Biochemist: The target is UPF0248 protein H5T46_05130: MIKSKNPRDIINEIKWRGLSLEDCEIVYLHRGAPGDRKVVRATEVEKIEGGFMLIGGTMIPFHRILEIRFKGETVFERRRA

The starting antibody Fv, numbered sequentially along each chain, is: VH: EVQLVQSGAEVKKPGASVKVSCKASGYTITTYETYWVRQAPGQGLEWIGEIDLQFNSLNFNEKFKSRATLTVDTSTSTAYLELSSLRSEDTAVYYCARYDMTGYWGQGTLVTVSS VL: DIQMTQSPSSLSASVGDRVTITCKASQNIDNYLAWFQQKPGKAPKGLIYSADILESGVPSRFSGSGSGTDFTLTISSLQPEDFATYYCQQYFYLPYTFGQGTKVEIK

Predicted starting complex, target first:
């Protein structure tokens, strides 16, 4: 269903297809959180700037995104290097 | 059908300002980012900036940041680029485009800056 | 700023030929790479985004590949209507930057 393969394009595809950003979860690397991960909904993204997103006043690079889920299904997952 | 229709060509003197309009139809303008790009005669493409009302985002190429203003009028579904303190090197065709799949562009607006 | 270098700057090919255009980024841009087609006197038209995803309505003879710094646009069987200039663009770091263009001429 979702065609896009990177976090920015996935979030934008959800928007312009009229799907709900409330159904989109973003999992990113966050040192200090349980499991060094944090989960937010795409509605919490305040700004997108190139390969970065602003959440809670912090610029998070998209390369720190580990997974994006839409309605519980994984639509993006970062491969282990 | 998605369309972006821009305002007509403009001739300006150095030091003036220009305001280019971009009327969107066939989609909800607030759902997508709007890009602004220019192309000087015989040259390649240069990104000016972007505006996205849903993410409350407004980003510029630093080259233009002090002189460019991007706005959207949601009641008329129209995006605007205003460029002030014009110079001869600002002579170019200015395009608006809908960011998402890079497939929809306005027809371009030629701005000529000459004394 | 990230430099996007296209090769070749121009080429001539016959209808039916396979055409390959390359684009090299000065830094890693993951797959945040788009390809555009521009015909003389016209606005650019998007072909590919995310390095390898075809825009809706783009003929299947167009394909993209690559990630990181090295990217390729391929036209598998060149058609007369493919005469145009092709640009790559990165949208990973501000400012977004375009390659210098590749002019494709039909022999």
């Amino acid at each position: 269903m979702i065609k896009s393969k990177n976090p920015r394009d996935i979030i934008n595809e959800i928007k312009w297809r009229g799907l709900s950003l409330e159904d989109c979860e973003i999992v990113y690397l966050h040192r200090g959180a349980p499991g060094d991960r944090k989960v937010v909904r795409a509605t919490e993204v305040e700004k997108i700037e190139g390969g970065f997103m602003l959440i809670g006043g912090t610029m998070i690079p998209f390369h720190r995104i580990l997974e994006i889920r839409f309605k519980g299904e994984t639509v993006f997952e970062r491969r282990r290097a | 059908e998605v369309q972006l229709v821009q305002s007509g060509a403009e001739v300006k003197k150095p030091g003036a300002s220009v305001k280019v309009s971009c009327k969107a139809s066939g989609y909800t303008i607030t759902t997508y980012e709007t890009y602004w790009v220019r192309q000087a005669p015989g040259q390649g493409l240069e990104w000016i900036g972007e505006i996205d009302l849903q993410f409350n985002s407004l980003n510029f190429n630093e080259k233009f940041k002090s002189r460019a203003t991007l706005t959207v009028d949601t009641s008329t579904s129209t995006a605007y680029l205003e460029l002030s303190s014009l110079r001869s090197e600002d002579t170019a065709v200015y395009y608006c485009a809908r960011y998402d799949m890079t497939g929809y562009w306005g027809q371009g607006t030629l701005v000529t800056v000459s004394s | 700023d990230i430099q996007m270098t296209q090769s070749p700057s121009s080429l001539s090919a016959s209808v039916g030929d396979r055409v390959t255009i390359t684009c090299k980024a000065s830094q890693n841009i993951d797959n945040y790479l788009a390809w555009f087609q521009q015909k003389p006197g016209k606005a650019p038209k998007g072909l590919i985004y995310s390095a390898d995803i075809l825009e809706s309505g783009v003929p299947s003879r167009f394909s993209g590949s690559g990630s990181g710094t090295d990217f390729t646009l391929t036209i598998s069987s060149l058609q007369p209507e493919d005469f145009a200039t092709y640009y790559c663009q990165q949208y990973f770091y501000l400012p977004y930057t375009f390659g210098q263009g590749t002019k494709v001429e039909i022999k």

Structural biologist: All structures and binding effects here are model predictions, not experimental findings.

Biochemist: Is VH M101W worth synthesizing for tighter binding?

Structural biologist: Probably not; predicted binding is unchanged. In CDR-H3, methionine and tryptophan both rest against the target's Trp16, while VL loses contacts with target Lys3, Glu49 and Gly50. We keep the starting design as the template.

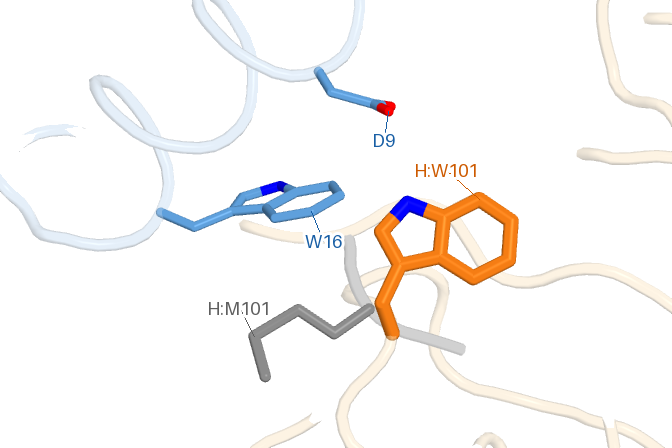
VH M101W near target Asp9 and Trp16, with the old side chain gray, the new one orange and target residues blue. Only one of the repeated predictions is pictured each time, with dashes for its possible hydrogen bonds; only those that persist from model to model count as bonds in the text.

Biochemist: Does the binder attach better after VH Y99L?

Structural biologist: No, about as before in the model. This CDR-H3 tyrosine hydrogen-bonds to target Arg8 and Asp9, whereas leucine only grazes target Trp16. Those bonds appear dispensable.

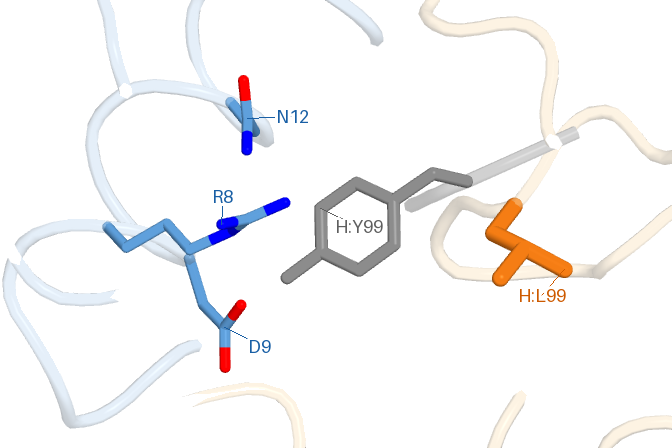
VH Y99L near target Arg8, Asp9 and Asn12.

Biochemist: VH R98S: good idea or bad?

Structural biologist: Bad; predicted binding drops sharply. This CDR-H3 arginine has no stable target contact, yet the serine variant cannot be placed reliably. The contacts don't explain it.

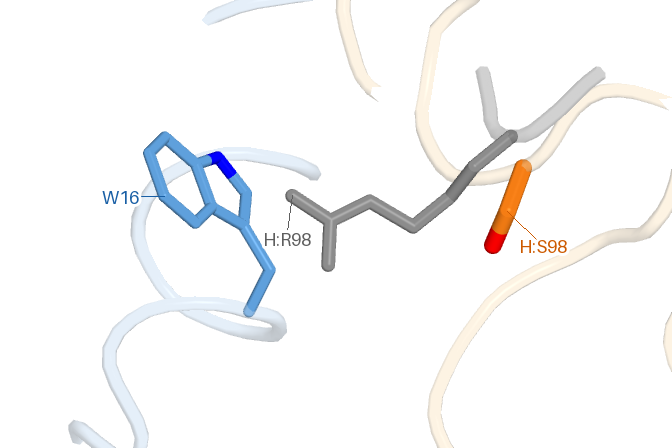
VH R98S overlaid on the template's pose, near target Trp16.

Biochemist: Is VH Y32S worth making?

Structural biologist: Likely yes; predicted binding improves, so it becomes the template. The CDR-H1 tyrosine lies against target Trp16, which serine hardly reaches. Perhaps the ring fits awkwardly beside that helix.

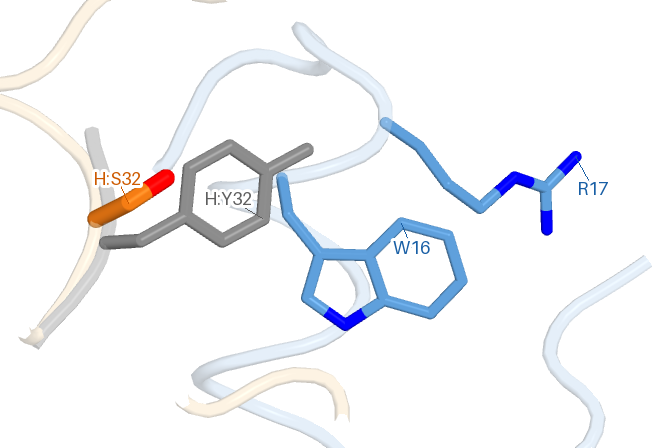
VH Y32S near target Trp16 and Arg17.

Biochemist: Does VH S32M make it attach better?

Structural biologist: No, the prediction is about the same. Methionine reaches further than serine, contacting target Lys15 and Trp16, so a flexible chain seems tolerated without adding anything. Serine stays.

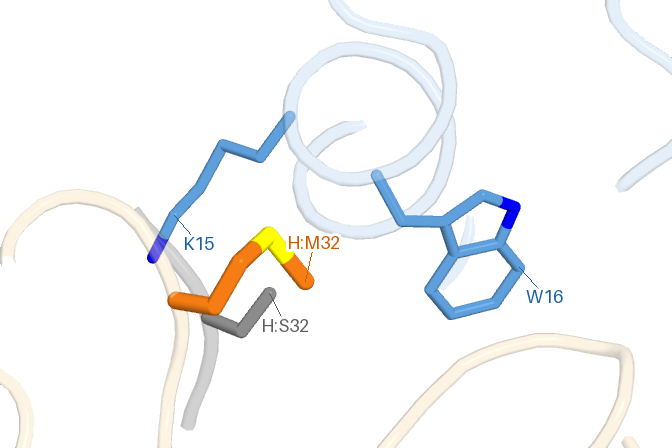
VH S32M near target Lys15 and Trp16.

Biochemist: Good or bad for binding: VL Y32S?

Structural biologist: Bad; modelled binding drops. This CDR-L1 tyrosine covers target Asn6 and Arg8, while serine merely brushes Asn6. Arg8 probably benefits from a sizeable neighbour to lie against.

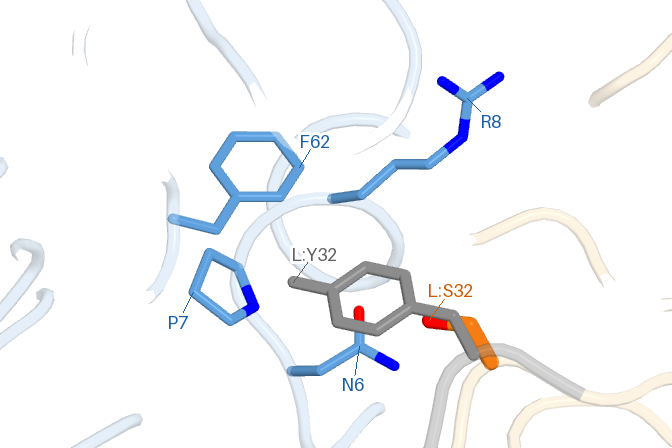
VL Y32S near target Asn6, Arg8 and Phe62.

Biochemist: Would you synthesize VH L58Q + VL Y32H + VL Y96N?

Structural biologist: No, it is predicted to bind far worse, with no dependable pose. In the template, VH Leu58 skims target Lys47, VL Tyr32 covers Asn6 and Arg8, and VL Tyr96 in CDR-L3 hydrogen-bonds to Arg8 and the Gly50 backbone. Disturbing two partners of Arg8 may hurt, but no swap can be singled out.

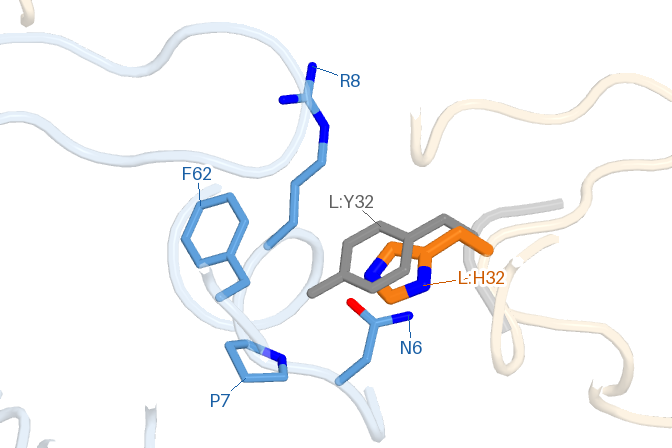
VL Y32H near target Asn6, Arg8 and Phe62.

Biochemist: Is attachment better after VH F55V?

Structural biologist: No, it is predicted to be much weaker, and the pose becomes uncertain. This CDR-H2 phenylalanine nestles among target Ile11, Lys15, Leu21, Val45 and Ile48. Valine is probably too short to fill that largely hydrophobic pocket.

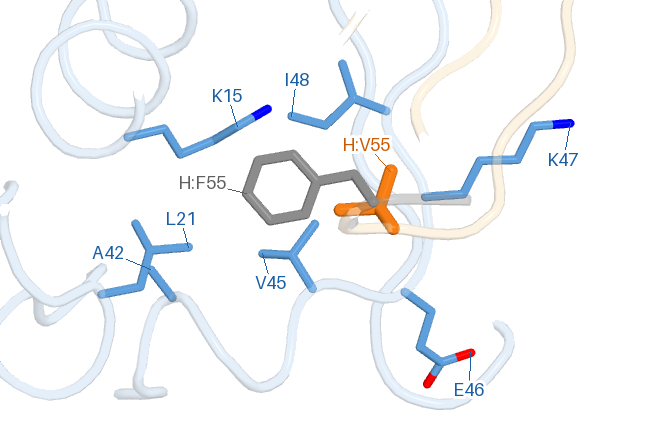
VH F55V overlaid on the template's pose, near target Lys15, Leu21, Val45 and Ile48.

Biochemist: Is VL Y32K a good idea?

Structural biologist: A bad one; predicted affinity falls steeply, and no convincing pose emerges. Lysine would put a positive charge where tyrosine meets target Asn6 and Arg8, probably repelling the arginine.

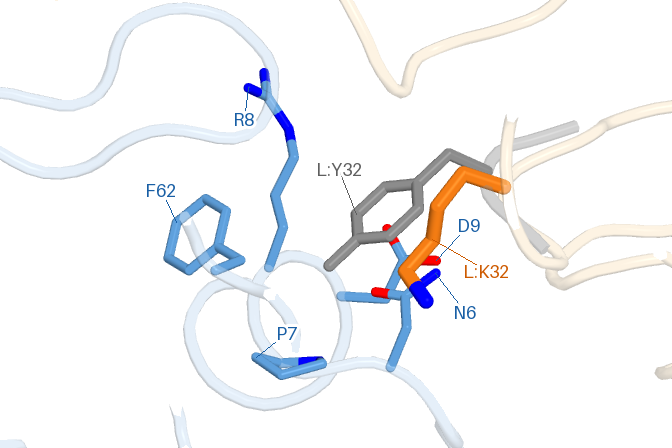
VL Y32K overlaid on the template's pose, near target Asn6, Arg8 and Asp9.

Biochemist: Is VH S57E worth synthesizing?

Structural biologist: No, computed binding is far worse, without a trustworthy pose. This CDR-H2 serine hydrogen-bonds to the backbone of target Ile48, in a strand. Glutamate is longer, charged and cannot donate a side-chain hydrogen bond, so it probably suits that spot poorly.

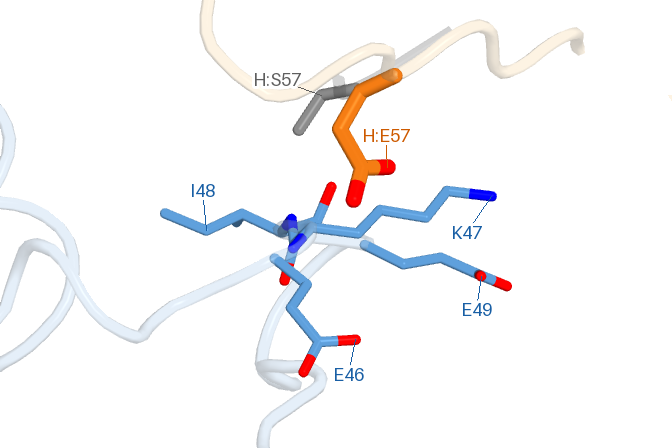
VH S57E overlaid on the template's pose, near target Glu46, Lys47, Ile48 and Glu49.

Biochemist: Does it hold on better with VL Y91N?

Structural biologist: No, less well in the model. This CDR-L3 tyrosine lies against target Arg8 and Asp9 and hydrogen-bonds to Asp9. Asparagine bonds to Arg8 instead, while VH Glu33 and Glu50 lose their salt bridges to that arginine. The new bonds apparently don't compensate.

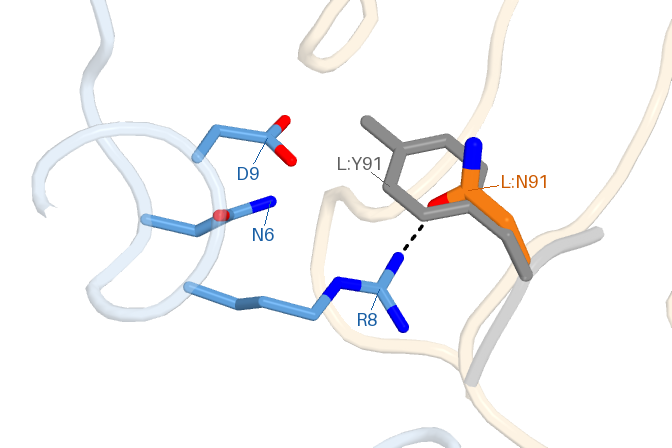
VL Y91N near target Asn6, Arg8 and Asp9.

Biochemist: VL N31T: good or bad?

Structural biologist: Good; predicted affinity rises, and this is the new template. Threonine keeps asparagine's hydrogen bond from CDR-L1 to target Asn6, with less packing. Elsewhere, VH Gln54 reaches target Leu21, VH Asn59 bonds to Lys47, and the VL Leu54 backbone bonds to Lys3. The gain may reflect better overall seating.

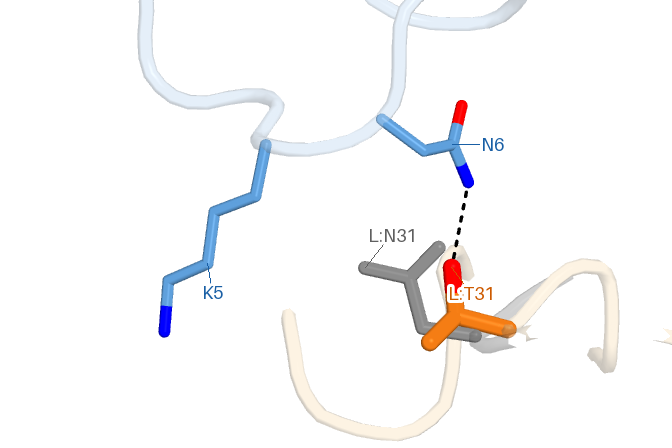
VL N31T near target Lys5 and Asn6.

Biochemist: Should I make VH L58G for tighter binding?

Structural biologist: No, it is expected to bind far worse. Both residues only skim target Lys47, though VH Gln54 loses its contact with target Leu21. Glycine's flexibility may loosen CDR-H2.

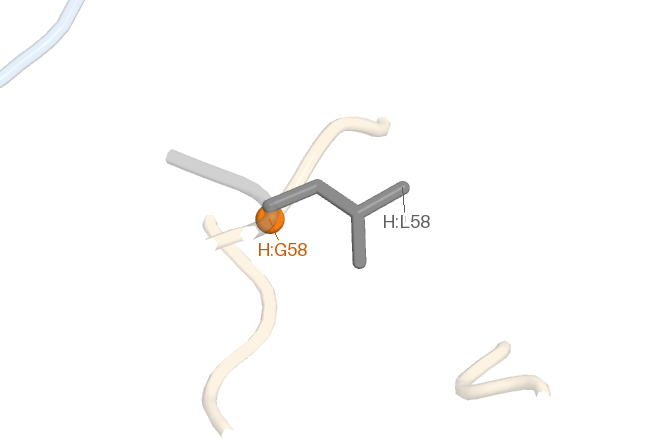
VH L58G, with no target residue close enough to draw.

Biochemist: Does VL Y93E improve attachment?

Structural biologist: No, predicted attachment weakens. The CDR-L3 tyrosine rests on target Phe52, whereas glutamate finds no lasting partner. Contacts with target Leu21, Lys47 and Arg8 also go. That aromatic patch probably prefers a ring to a charge.

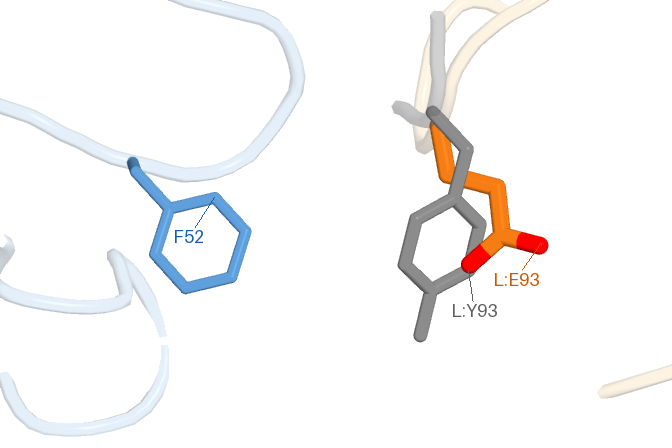
VL Y93E near target Phe52.

Biochemist: Good idea or bad: VH S32Y?

Structural biologist: Bad; computed binding drops. Serine grazes target Lys15 and Trp16. Restored tyrosine presses on Trp16, but VH Gln54 and Asn59 lose their contacts with target Leu21 and Lys47. Since methionine is tolerated, the rigid ring seems the likelier problem than length.

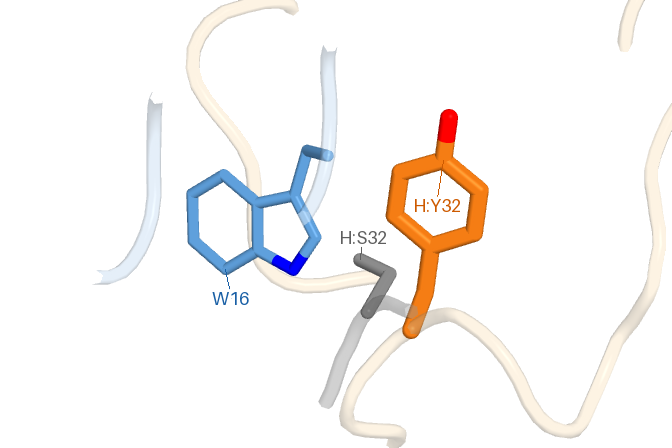
VH S32Y near target Trp16.

Biochemist: Is VH R98E + VH D100P + VL Y32L worth making?

Structural biologist: Likely yes; predicted binding improves, and it becomes the template. VH Arg98 and Asp100 both contact target Trp16 beforehand. Afterwards Glu98 has no regular partner, and Pro100 brushes target Asp9. VL Leu32 gives up target Asn6 but keeps an uncharged surface against Arg8. VH Met101 gains target Asp9 and VL Phe92 gains Phe52, while VH Glu33 loses its bridge to Arg8. Proline may reshape CDR-H3, but the credit belongs to the combination. VH Arg98 is evidently replaceable in this setting.

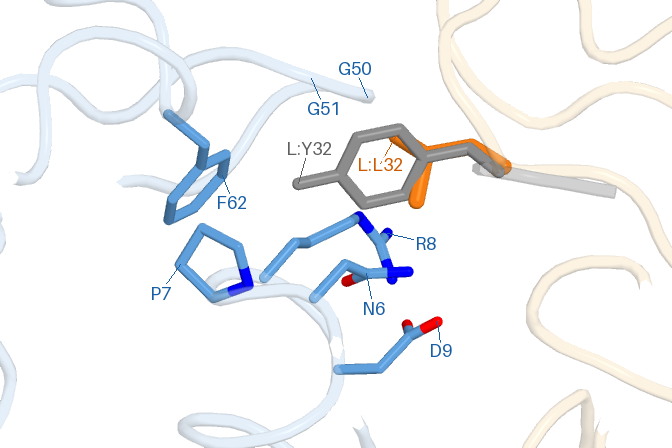
VL Y32L near target Asn6, Arg8, Gly50 and Gly51.

Biochemist: Does it attach better after VH L58P?

Structural biologist: No, about as before in the prediction, so leucine stays. Both skim target Lys47. VH Glu33 regains its bridge to target Arg8, while VH Ser57 and Met101 lose Ile48 and Asp9. Tolerating proline but not glycine suggests this position needs conformational restraint.

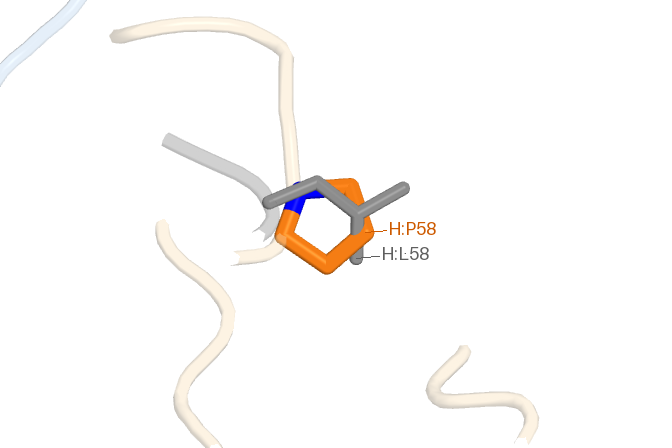
VH L58P, with no target residue close enough to draw.

Biochemist: VL I53L + VL L94M + VL Y96R: good or bad?

Structural biologist: Bad; predicted binding drops sharply. Leu53 in CDR-L2 keeps isoleucine's contacts with target Lys3 and Ser4, but Met94 gives up leucine's contact with Glu49. Arg96 abandons tyrosine's bond to the target's Gly50 backbone and sits near its Arg8, and contacts with target Ile48 and Phe52 vanish too. Charge repulsion is plausible, although no variant isolates it.

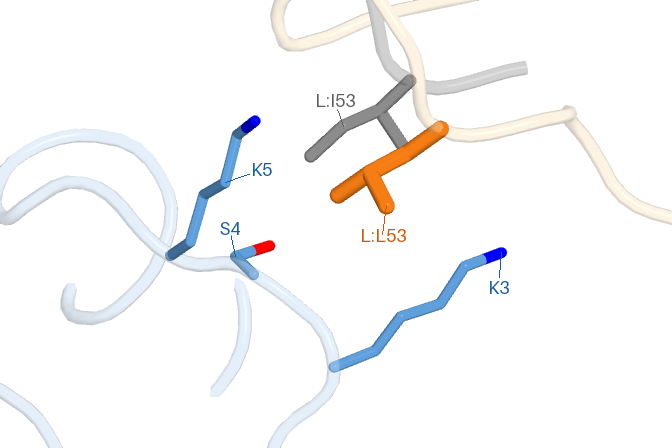
VL I53L near target Lys3, Ser4 and Lys5.

Biochemist: Which design is best overall?

Structural biologist: The one carrying VH Y32S + VH R98E + VH D100P + VL N31T + VL Y32L. It has a confidently modelled interface and is predicted to bind far better than the start.

Its sequence is: VH: EVQLVQSGAEVKKPGASVKVSCKASGYTITTSETYWVRQAPGQGLEWIGEIDLQFNSLNFNEKFKSRATLTVDTSTSTAYLELSSLRSEDTAVYYCAEYPMTGYWGQGTLVTVSS VL: DIQMTQSPSSLSASVGDRVTITCKASQNIDTLLAWFQQKPGKAPKGLIYSADILESGVPSRFSGSGSGTDFTLTISSLQPEDFATYYCQQYFYLPYTFGQGTKVEIK

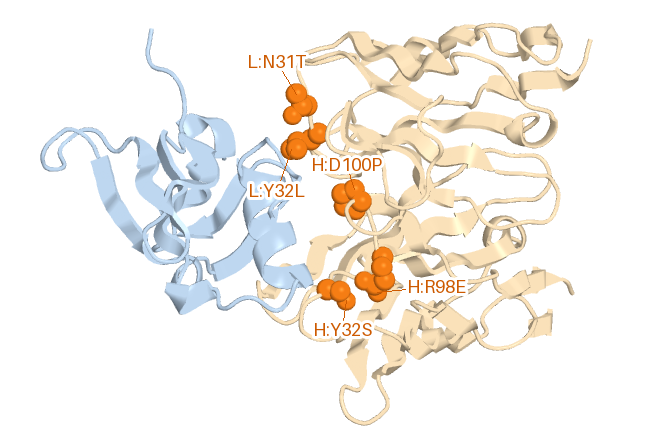
The final complex, with the target pale blue, the binder pale orange and side chains differing from the start as orange spheres.

Biochemist: What does this target want from a binder?

Structural biologist: The predictions favor a large hydrophobic side chain at VH Phe55, filling the pocket around target Ile11, Leu21, Val45 and Ile48. Nearby, VH Ser57 and Asn59 offer compact polar groups to the target's Ile48 backbone, and VH Asp52 pairs with its Lys15.

In VL, they favor Tyr91 against target Arg8 and Asp9, a sizeable uncharged residue at position 32, and aromatic Phe92 and Tyr93 against Phe52. VL Tyr96 bonds to the target's Gly50 backbone, Thr31 and Ser50 provide hydroxyls for its Asn6, and VL Asp52 pairs with its Lys5.

They disfavor positive charge near target Arg8, glutamate at VH 57 or VL 93, glycine at VH 58, tyrosine at VH 32, and serine alone at VH 98. Adding bulk against target Trp16 brings no predicted gain.